# Reading a mixed-charge surface on a Paenibacillus N-acetyltransferase domain

## The site and the starting antibody

The target is an N-acetyltransferase domain-containing protein from Paenibacillus, and the sequence shown may be only one domain of it. The site poses an awkward chemical problem. Basic residues (Arg52, Lys70, Arg114, Arg115, Arg118) sit among acidic ones (Glu3, Glu108, Asp116), with greasy ground between them at Ile5, Ile112 and Leu117. A binder has to match charges at close quarters and still bury hydrophobic surface.

Structures and outcomes alike are computed, not measured: each effect rests on how a structure prediction model scores the interface.

Target sequence: MAEVIRLATLTDAPRILELTHRAYESIRELGLDFPAASADLNMVENNINLNRCYILLIDNVIISTVSVAKAESVRKVIDYPYDFPFIWWFATDPSYERKGIGGRLLDEVEAIIRRDLRASAVTLATSTRHPWLIDMYKRRGYELVFESEKGERGSSVILKKNL

The binder is an antibody Fv with a heavy and a light chain. Numbering runs sequentially along each chain as shown, not by an antibody scheme.

Starting design: VH: EVQLVESGGGLVQPGGSLRLSCAASGFTINKHPFHWVRQAPGKGLEWVAYIILDWGTIYYADSVKGRFTISADTSKNTAYLQMNSLRAEDTAVYYCARGDYETVGEVFYYWGQGTLVTVSS VL: DIQMTQSPSSLSASVGDRVTITCRASQSIGNYLAWYQQKPGKAPKLLIYSASNLASGVPSRFSGSRSGTDFTLTISSLQPEDFATYYCQQNYDPPWTFGQGTKVEIK

The two are predicted to dock like this:
């Protein structure tokens, strides 16, 4: 009944790990190299500490998460040629996918990025091999701005949304 | 338990300076928006400034821009408001507040008790 | 800046009365509106977030609603502890502007 959006704390890490593993099962099955798909507890805790990890709770149960990272942090992990805030670790409990919960969390986090963090755009990365993520983000106003060279596992793309 | 305690208020002459502190306990201040809100005697609430320390974002109300500086020190878990070039209209109770996110928007669940700043000749 | 026009500025009421306080935003702000209660000498206390959701521990006699840019706080049956000043606040875009306040006084 009660929906809450807040920043995660370390006490949330075990549930975020469970949620992430459930939500990223299809990513693992596709063989996509998304760091969150193979995360362990330490990686979840590091993400909470180093980035802005937002969670959405329904009746005190974490149902969705998304994190915002600074460009400099992203450059330590991928080839990232921009200076915008970067969204990663977006996961929604599969039992709730058709209820728009992930979309509501992402809407508010995009608002936080514009309103509080005072950024004019936000970026994220995904893969051309994922059957629907690029289209989903495009329907939300993201545009493709970078595509890596095509490898054995498809291309990585960076999408950007003006805020 | 989340608590915020302001200090540093007092009487100061026009043109003078004063530094307010907001000591936080029960959470670390680095990620939550940290706000100053003031209330002149007998008047309504006026938002003053916020800081988001981990991102380095600061924003000021036009009425204080260029005169006030918000900052924070994670080692002391404390936010500050440095007030320079004080004017009579800056006389108010100054509250610090922690920004918390909700389904839609940012709200202030946690406030300090306030500290009075009086700017008078 | 987004202006919040709050009315009335004050009202007198008796215990048990239904009280309605309104705010109008100078532009569309969706549900980015909160209501605060303030008693003399105290910090404000959150009552309503996201235009219509009760904050934790707030009695169910309080409710909020929205119609376009018009927002309403209703107290269905005023209690002695509800005599206070009430503020709306937009949280859509900084600066986080408050309404001018409504003082609810005992009749």
């Amino acid at each position: 009944m009660a929906e809450v959006i807040r920043l995660a704390t370390l006490t949330d890490a075990p549930r975020i790990l469970e949620l992430t593993h459930r939500a990223y099962e299809s990513i693992r099955e596709l063989g996509l190299d998304f760091p969150a798909a193979s995360a362990d507890l330490n990686m979840v805790e590091n993400n909470i500490n180093l980035n802005r990890c937002y969670i959405l709770l329904i009746d005190n149960v974490i149902i969705s998460t998304v994190s915002v990272a600074k460009a400099e942090s992203v450059r330590k992990v991928i080839d990232y040629p921009y200076d915008f805030p970067f969204i990663w670790w977006f996961a929604t409990d599969p039992s709730y996918e058709r209820k728009g919960i992930g979309g509501r969390l992402l809407d508010e986090v995009e608002a936080i990025i514009r309103r509080d963090l005072r950024a004019s755009a936000v970026t994220l990365a995904t893969s051309t091999r994922h059957p629907w993520l690029i289209d989903m983000y495009k329907r939300r106003g993201y545009e493709l701005v970078f595509e890596s060279e095509k490898g054995e596992r498809g291309s990585s793309v960076i999408l950007k949304k003006n805020l | 338990e989340v608590q915020l305690v302001e200090s540093g208020g007092g009487l100061v002459q026009p043109g003078g300076s004063l530094r307010l502190s907001c000591a936080a306990s029960g959470f670390t201040i680095n990620k939550h928006p940290f706000h100053w809100v003031r209330q002149a005697p007998g008047k309504g609430l006026e938002w003053v400034a916020y800081i988001i320390l981990d991102w380095g974002t600061i924003y000021y109300a036009d009425s204080v821009k260029g005169r006030f500086t918000i900052s924070a020190d994670t080692s002391k878990n404390t936010a500050y408001l440095q007030m320079n070039s004080l004017r009579a209209e800056d006389t108010a109770v100054y509250y610090c507040a922690r920004g918390d996110y909700e389904t839609v928007g940012e709200v202030f669940y946690y406030w300090g008790q306030g500290t009075l700043v009086t700017v008078s000749s | 800046d987004i202006q919040m026009t709050q009315s009335p500025s004050s009202l007198s009421a008796s215990v048990g009365d239904r009280v309605t306080i309104t705010c109008r935003a100078s532009q569309s702000i969706g549900n980015y509106l909160a209501w605060y209660q303030q008693k003399p000498g105290k910090a404000p206390k959150l009552l309503i977030y996201s235009a219509s959701n009760l904050a934790s521990g707030v009695p169910s006699r309080f409710s909020g609603s929205r119609s376009g840019t018009d927002f309403t706080l209703t107290i269905s049956s005023l209690q002695p502890e509800d005599f206070a000043t009430y503020y709306c606040q937009q949280n859509y875009d900084p600066p986080w502007t408050f309404g001018q306040g409504t003082k609810v006084e005992i009749k």

## Light-chain tyrosines and the floor of heavy CDR2

Trial 1 changes two light-chain residues, p.Tyr32Trp in CDR1 and p.Tyr92Trp in CDR3. Here's the takeaway for the pair: binding is predicted to deteriorate, and the starting design remains the best so far. Light Tyr32 hydrogen-bonds to target Glu108; Trp32 instead packs on Ala111 and Arg115. Position 92 keeps its backbone hydrogen bond to Arg114 and adds packing there. Losing the polar contact with Glu108 may contribute.

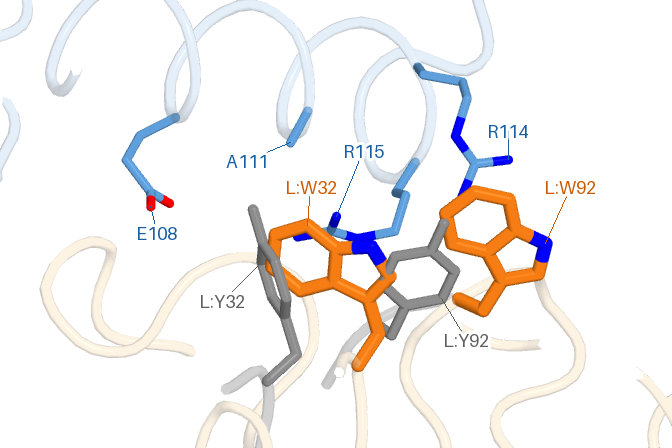
Light p.Tyr32Trp and p.Tyr92Trp near target Glu108, Ala111, Arg114 and Arg115; old side chains gray, new ones orange, target residues blue. Dashes in these pictures mark polar contacts in a single prediction; the description keeps to bonds found in a majority of the models.

Trial 2 combines heavy p.Tyr50Phe, p.Ile52Pro and p.Tyr59Asp, all in CDR2, with light p.Tyr92Ile. When these changes are introduced into the best design so far, predicted binding is severely weakened, so none is kept. Beforehand, heavy Tyr50 hydrogen-bonds to the backbone of target Arg115 and Asp116, Ile52 packs on Asp116 and Leu117, and Tyr59 packs on Arg118. The model offers no trustworthy placement afterwards, so the new contacts cannot be read. One plausible factor is Phe50, which has no hydroxyl for hydrogen bonding.

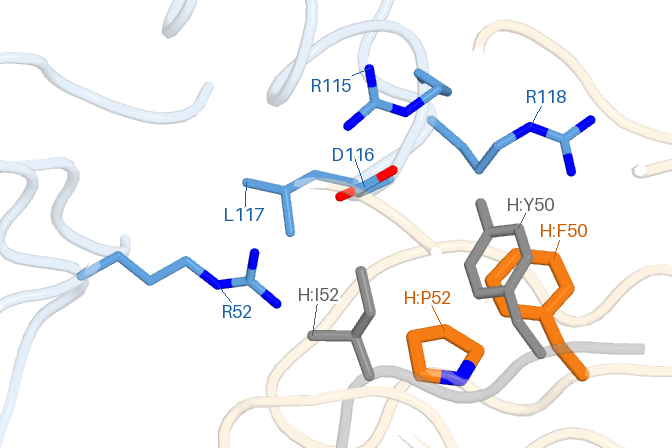
Heavy p.Tyr50Phe and p.Ile52Pro, with target Arg52, Arg115, Asp116, Leu117 and Arg118.

## Heavy CDR3 against Glu108, and the Asp54–Trp55 pair

Trial 3 makes four heavy-chain changes: p.Asn30Tyr in CDR1, p.Ile52Leu in CDR2, and p.Asp100His and p.Gly105Arg in CDR3. With them in place, the target is predicted to be engaged better than by the best design so far, and all four are carried forward. Gly105 offers only a backbone hydrogen bond to target Glu108; Arg105 forms a salt bridge with it. Leu52 now packs on target Arg52 rather than Asp116 and Leu117. Positions 30 and 100 make no steady contact before or after. Elsewhere, heavy Val104 gains backbone pairing with Ile5, while light Tyr32 loses its hydrogen bond to Glu108. The new charge pairing probably helps, but the four changes are not separated.

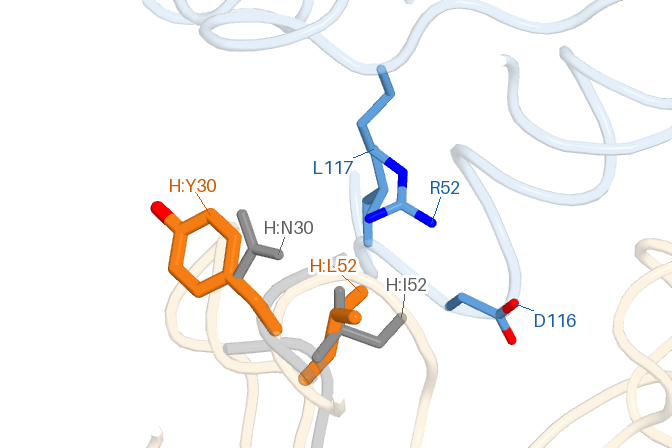
Heavy p.Ile52Leu and p.Asn30Tyr, with target Arg52, Asp116 and Leu117.

Trial 4 pairs heavy p.Asp54Ala in CDR2 with light p.Trp96Tyr in CDR3. Here's the takeaway for this pair: binding is predicted to deteriorate, and the best design stays as it was. Heavy Asp54 holds target Arg52 through a salt bridge; Ala54 keeps only the backbone hydrogen bond to Lys70. Light Tyr96 still packs on Arg115 and gains a hydrogen bond to its backbone. The lost negative charge beside Arg52 is the likelier liability.

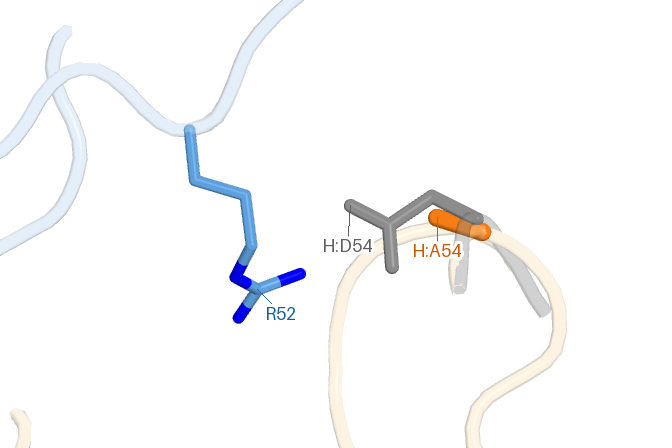
Heavy p.Asp54Ala beside target Arg52.

Trial 5 changes heavy p.Trp55Tyr in CDR2 and p.Glu106Arg in CDR3. When both enter the best design so far, predicted binding is greatly weakened, and neither is kept. Trp55 spreads over target Arg52, Val68, Ala69, Lys70, Pro85 and Leu117; the smaller Tyr55 loses Val68 and Ala69. Glu106 sits near like-charged Asp116, and Arg106 turns this into a salt bridge but comes close to Arg115. The reduced hydrophobic cover at position 55 may outweigh that gain.

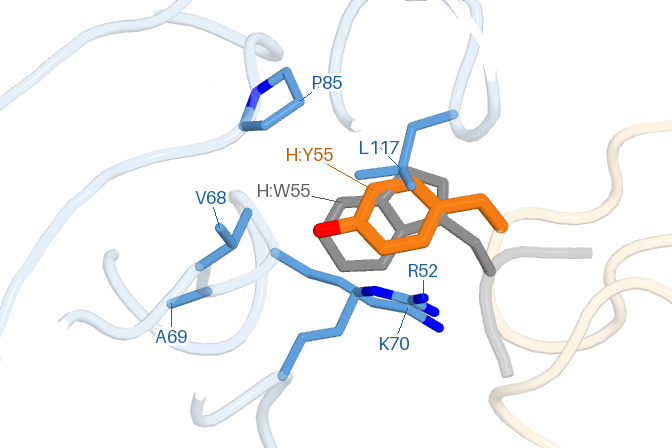
Heavy p.Trp55Tyr, with target Arg52, Val68, Ala69, Lys70, Pro85 and Leu117.

Trial 6 brings together heavy p.Pro33His in CDR1, p.Trp55Ile in CDR2, and p.Tyr101Trp and p.Val104Met in CDR3. With these changes in place, the target is predicted to be engaged far worse than by the best design so far, which is retained. Val104 had paired with the backbone of Ile5 and packed on Ile5, Arg6, Tyr54, Glu108 and Ile112; Trp55 had its broad contact set, while Pro33 and Tyr101 made only marginal contact with Asp116 and Arg6. The altered complex has no dependable modelled arrangement, so the contacts cannot say which change does the damage.

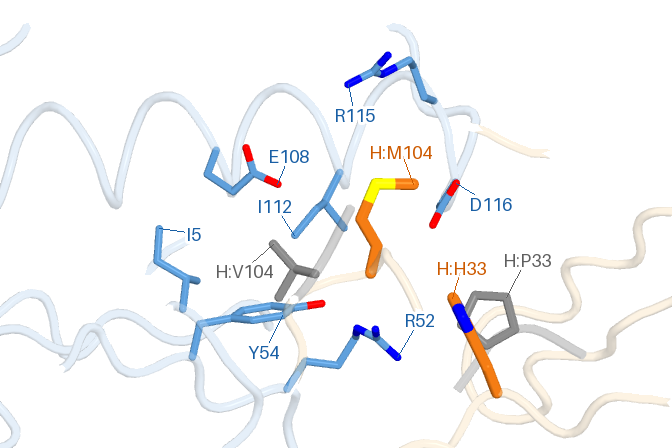
Heavy p.Val104Met and p.Pro33His, with target Ile5, Arg52, Tyr54, Glu108, Ile112, Arg115 and Asp116.

## Around the Arg114–Arg118 helix

Trial 7 joins heavy p.Tyr50His and p.Thr103Pro to light p.Tyr32Phe and p.Asp93Tyr. Here's the takeaway for the set: binding is predicted to deteriorate sharply, and nothing is carried forward. In the best design so far, light Asp93 makes salt bridges with target Arg114 and Arg118, heavy Tyr50 hydrogen-bonds to the backbone of Asp116, and light Tyr32 packs on Ala111. Thr103 only grazes Ile5. No new contacts can be assigned with confidence, but neutral Tyr93 cannot replace the negative charge facing those arginines, a likely cost.

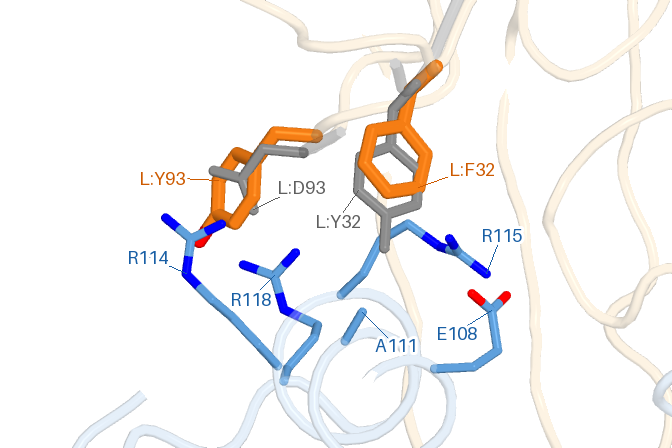
Light p.Asp93Tyr and p.Tyr32Phe, with target Glu108, Ala111, Arg114, Arg115 and Arg118.

Trial 8 combines heavy p.Tyr50Ser, p.Thr57Leu and p.Glu106Tyr with light p.Tyr32Leu. When they are introduced into the best design so far, predicted binding is greatly weakened, and that design stands. Heavy Tyr50 had bonded to the Asp116 backbone, Thr57 had packed on Arg118, and light Tyr32 on Ala111. Glu106 had faced like-charged Asp116. The model cannot settle the changed interface, leaving the individual contributions unresolved.

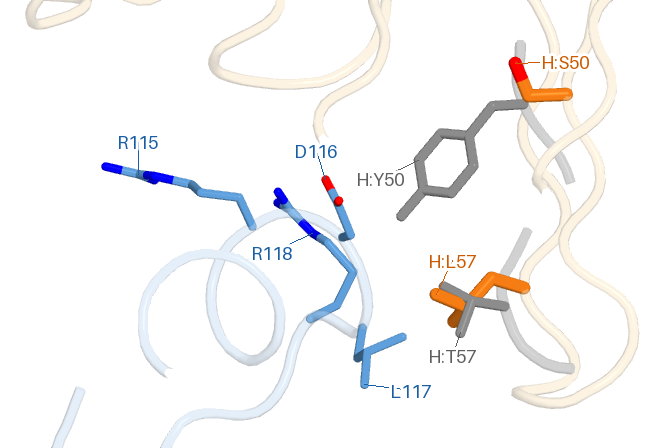
Heavy p.Thr57Leu and p.Tyr50Ser, with target Arg115, Asp116, Leu117 and Arg118.

Trial 9 changes two CDR2 residues, heavy p.Leu52Trp and p.Thr57Leu. With both in place, the target is predicted to be engaged far worse than by the best design so far, so both are dropped. Trp52 packs on target Arg52 and Leu117, and Leu57 trades Arg118 for Leu117. Nearby, however, heavy Lys31 loses its hydrogen bonds to Ile48 and Arg52, and Asp54 swaps its salt bridge with Arg52 for one with Lys70. The bulk of Trp52 may disturb these neighbors.

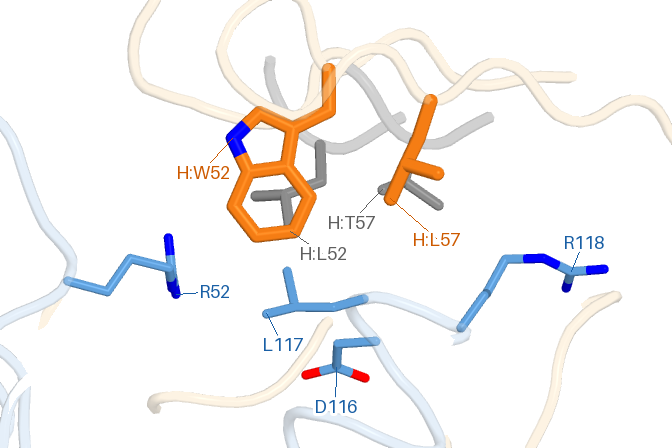
Heavy p.Leu52Trp and p.Thr57Leu, with target Arg52, Asp116, Leu117 and Arg118.

Trial 10 returns to the neighboring CDR2 pair with heavy p.Asp54Thr and p.Trp55Phe. Here's the takeaway: binding is predicted to deteriorate badly, and the best design is unchanged. Phe55 touches every target residue that Trp55 did, so its contact list does not explain the drop. Thr54, uncharged, loses both the salt bridge with Arg52 and the backbone hydrogen bond to Lys70, a more visible cost. Light-chain contacts with Ala111, Arg114 and Arg118 also fall away.

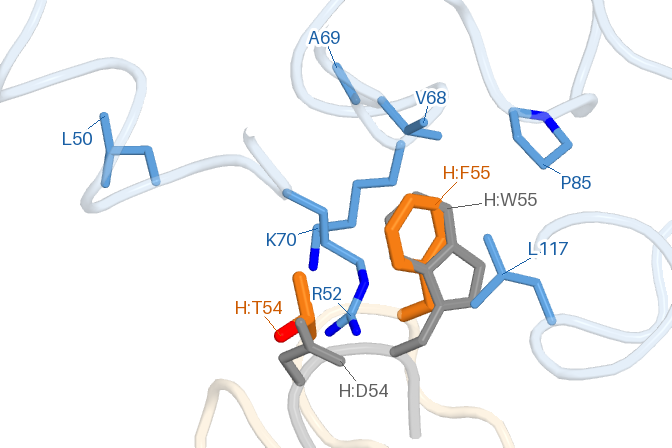
Heavy p.Trp55Phe and p.Asp54Thr, with target Leu50, Arg52, Val68, Ala69, Lys70, Pro85 and Leu117.

## Charge at the helix and the Ile5 strand

Trial 11 places arginine on both chains, heavy p.Tyr50Arg and light p.Tyr32Arg. When these are introduced, predicted binding is weakened, and neither is retained. Both gain salt bridges, heavy Arg50 with Asp116 and light Arg32 with Glu108. Yet light Arg32 also lies near like-charged Arg115, and light Tyr92 loses its contacts with Arg114. Added positive charge in this arginine-rich area may cost more than the new pairings return.

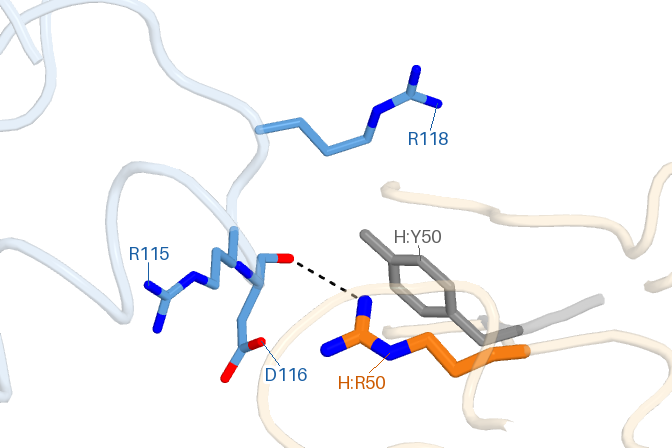
Heavy p.Tyr50Arg, with target Arg115, Asp116 and Arg118.

Trial 12 changes heavy p.Glu102Ile and p.Val104Met in CDR3. With them in place, the target is predicted to be engaged far worse than by the best design so far, which is kept. Position 102 is peripheral, brushing the strand around Ile5 before and after. Met104 still packs on Ile5 and Ile112 but loses the backbone pairing with Ile5 and the contacts with Arg6, Tyr54 and Glu108. The larger side chain may fit less well there.

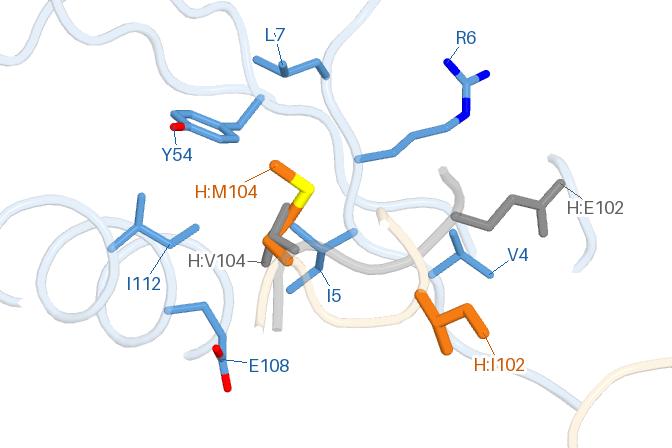
Heavy p.Val104Met and p.Glu102Ile, with target Val4, Ile5, Arg6, Leu7, Tyr54, Glu108 and Ile112.

Trial 13 makes heavy p.Lys31Arg in CDR1 and p.Glu102Gln in CDR3. Here's the takeaway: binding is predicted to hold about steady, so the best design stays as it was. Arg31 keeps hydrogen bonds to Asn49 and Arg52 and packs on Leu7, but loses those to the backbone of Ile48 and Asn51 and sits near like-charged Arg52. Gln102 remains peripheral. Retaining a positive charge at position 31 may explain the small effect.

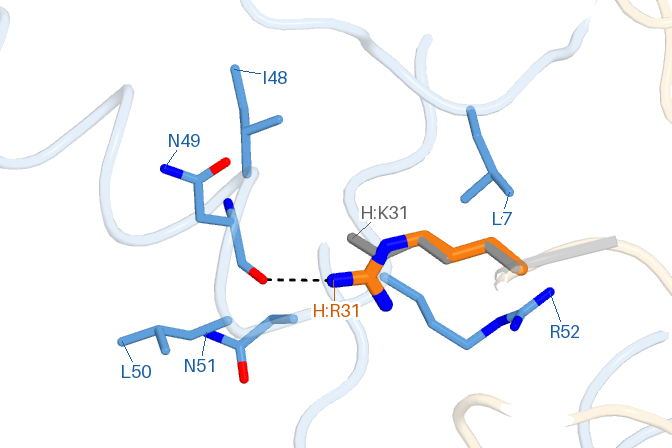
Heavy p.Lys31Arg, with target Leu7, Ile48, Asn49, Leu50, Asn51 and Arg52.

Trial 14 combines heavy p.Tyr50Phe and p.Asp54Thr. When both are introduced into the best design so far, predicted binding is weakened, and neither is kept. Phe50 packs on Arg118 but loses the hydrogen bond to the Asp116 backbone. Thr54 keeps the backbone hydrogen bond to Lys70 but not the salt bridge with Arg52. Two lost polar interactions are a reasonable explanation, though their shares are unknown.

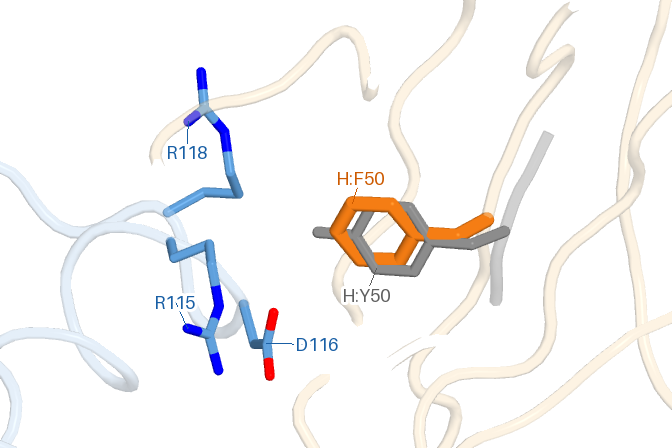
Heavy p.Tyr50Phe, with target Arg115, Asp116 and Arg118.

## Light CDR3 and the edges of heavy CDR2

Trial 15 changes light p.Pro94Tyr and p.Trp96Tyr. With both in place, the target is predicted to be engaged better than by the best design so far, and both are carried forward. Pro94 packs only on Arg118; Tyr94 packs on Arg115 and Asp116 and hydrogen-bonds to Asp116. Tyr96 retains the packing on Arg115 and adds a hydrogen bond. Light Asp93 gives up its salt bridge with Arg118, while heavy Thr57 and Tyr59 gain contacts. Tyrosine's mix of aromatic surface and polarity plausibly suits this charged patch.

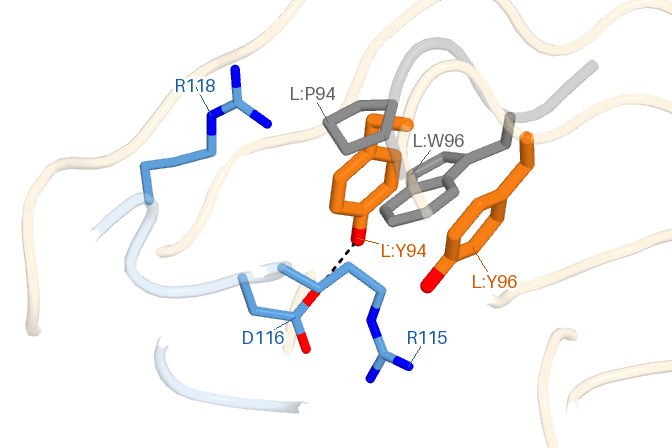
Light p.Pro94Tyr and p.Trp96Tyr, with target Arg115, Asp116 and Arg118.

Trial 16 combines heavy p.Pro33Glu, p.Thr57Leu and p.Tyr59Trp with light p.Tyr96Phe. Here's the takeaway: binding is predicted to deteriorate, and the best design is unchanged. Glu33 places negative charge near Asp116. Leu57 loses the hydrogen bond to the Asp116 backbone, and Phe96 loses the one to Arg115 while still packing there. Trp59 continues to pack on Arg118. Like-charge repulsion and lost polar contacts probably both matter.

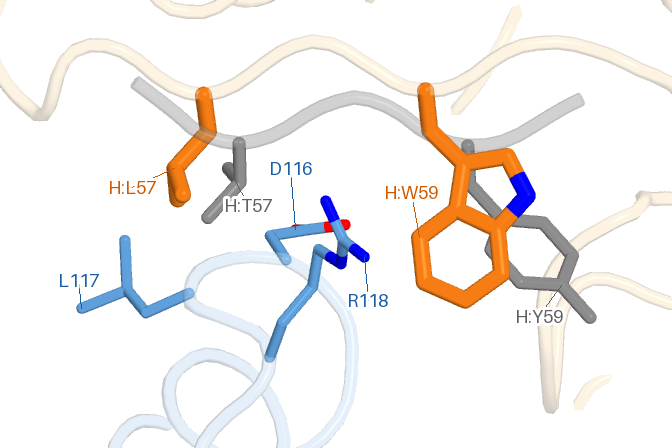
Heavy p.Thr57Leu and p.Tyr59Trp, with target Asp116, Leu117 and Arg118.

Trial 17 joins heavy p.Trp55Gln, p.Thr103Val and p.Arg105His to light p.Tyr32Ala. When these are introduced, predicted binding is weakened, and none is carried forward. Gln55 retains only Leu117 from Trp55's broad set. His105 loses the salt bridges with Glu3 and Glu108, Val103 loses a hydrogen bond to the Ile5 backbone, and Ala32 loses the one to Glu108. The combined loss of hydrophobic and polar contact likely explains the result.

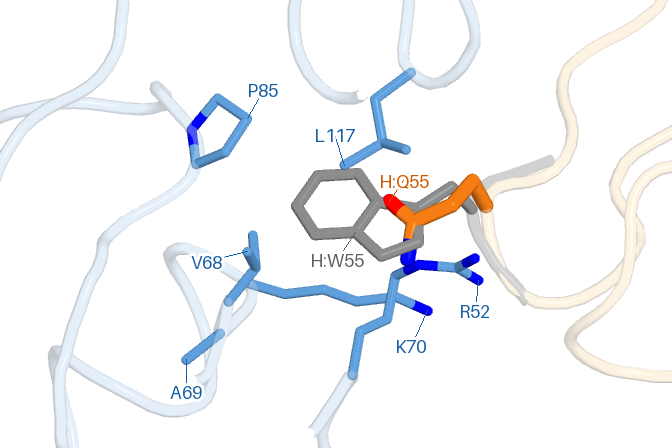
Heavy p.Trp55Gln, with target Arg52, Val68, Ala69, Lys70, Pro85 and Leu117.

## The assembled interface

The best design overall is the one from trial 15, predicted to bind far better than the start. It carries heavy p.Asn30Tyr, p.Ile52Leu, p.Asp100His and p.Gly105Arg, with light p.Pro94Tyr and p.Trp96Tyr.

Final design: VH: EVQLVESGGGLVQPGGSLRLSCAASGFTIYKHPFHWVRQAPGKGLEWVAYILLDWGTIYYADSVKGRFTISADTSKNTAYLQMNSLRAEDTAVYYCARGHYETVREVFYYWGQGTLVTVSS VL: DIQMTQSPSSLSASVGDRVTITCRASQSIGNYLAWYQQKPGKAPKLLIYSASNLASGVPSRFSGSRSGTDFTLTISSLQPEDFATYYCQQNYDYPYTFGQGTKVEIK

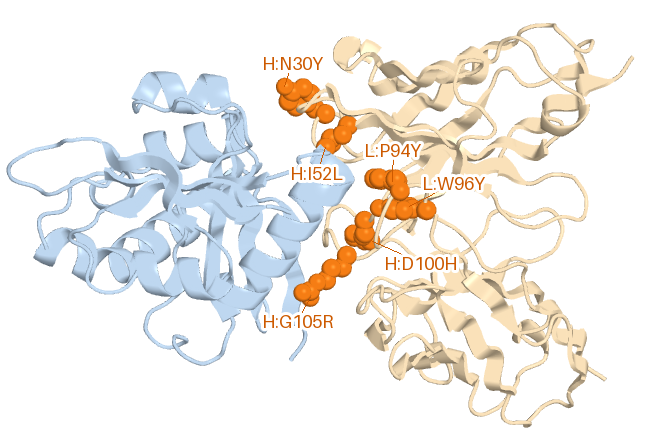
The whole final complex, target pale blue and binder pale orange, with side chains that differ from the start as orange spheres.

## What this target wants from a binder

The predictions favor a broad aromatic at heavy 55, where Trp covers Arg52 through Leu117; every trial replacing it fares worse, though always alongside other changes. Next to it, heavy 54 wants an acid for Arg52, and neither Ala nor Thr supplies one. Heavy 31 wants a positive charge, with Lys and Arg apparently close to interchangeable.

Heavy 50 favors Tyr, which reaches the Asp116 backbone; even Arg, with its salt bridge, comes in a weaker combination. Heavy 104 favors compact Val against Ile5 and Ile112, and heavy 105 favors Arg facing Glu3 and Glu108. On the light chain, Tyr at 94 and 96 suits Arg115 and Asp116, Asp93 answers Arg114, and Tyr32 has no better replacement among those tried.

What to avoid is extra negative charge near Asp116, extra positive charge near Arg115, and greasy substitutions where a polar side chain is already bonded, as with Leu at heavy 57. Because every trial combines changes, these remain predicted preferences, and single changes are the natural way to test them.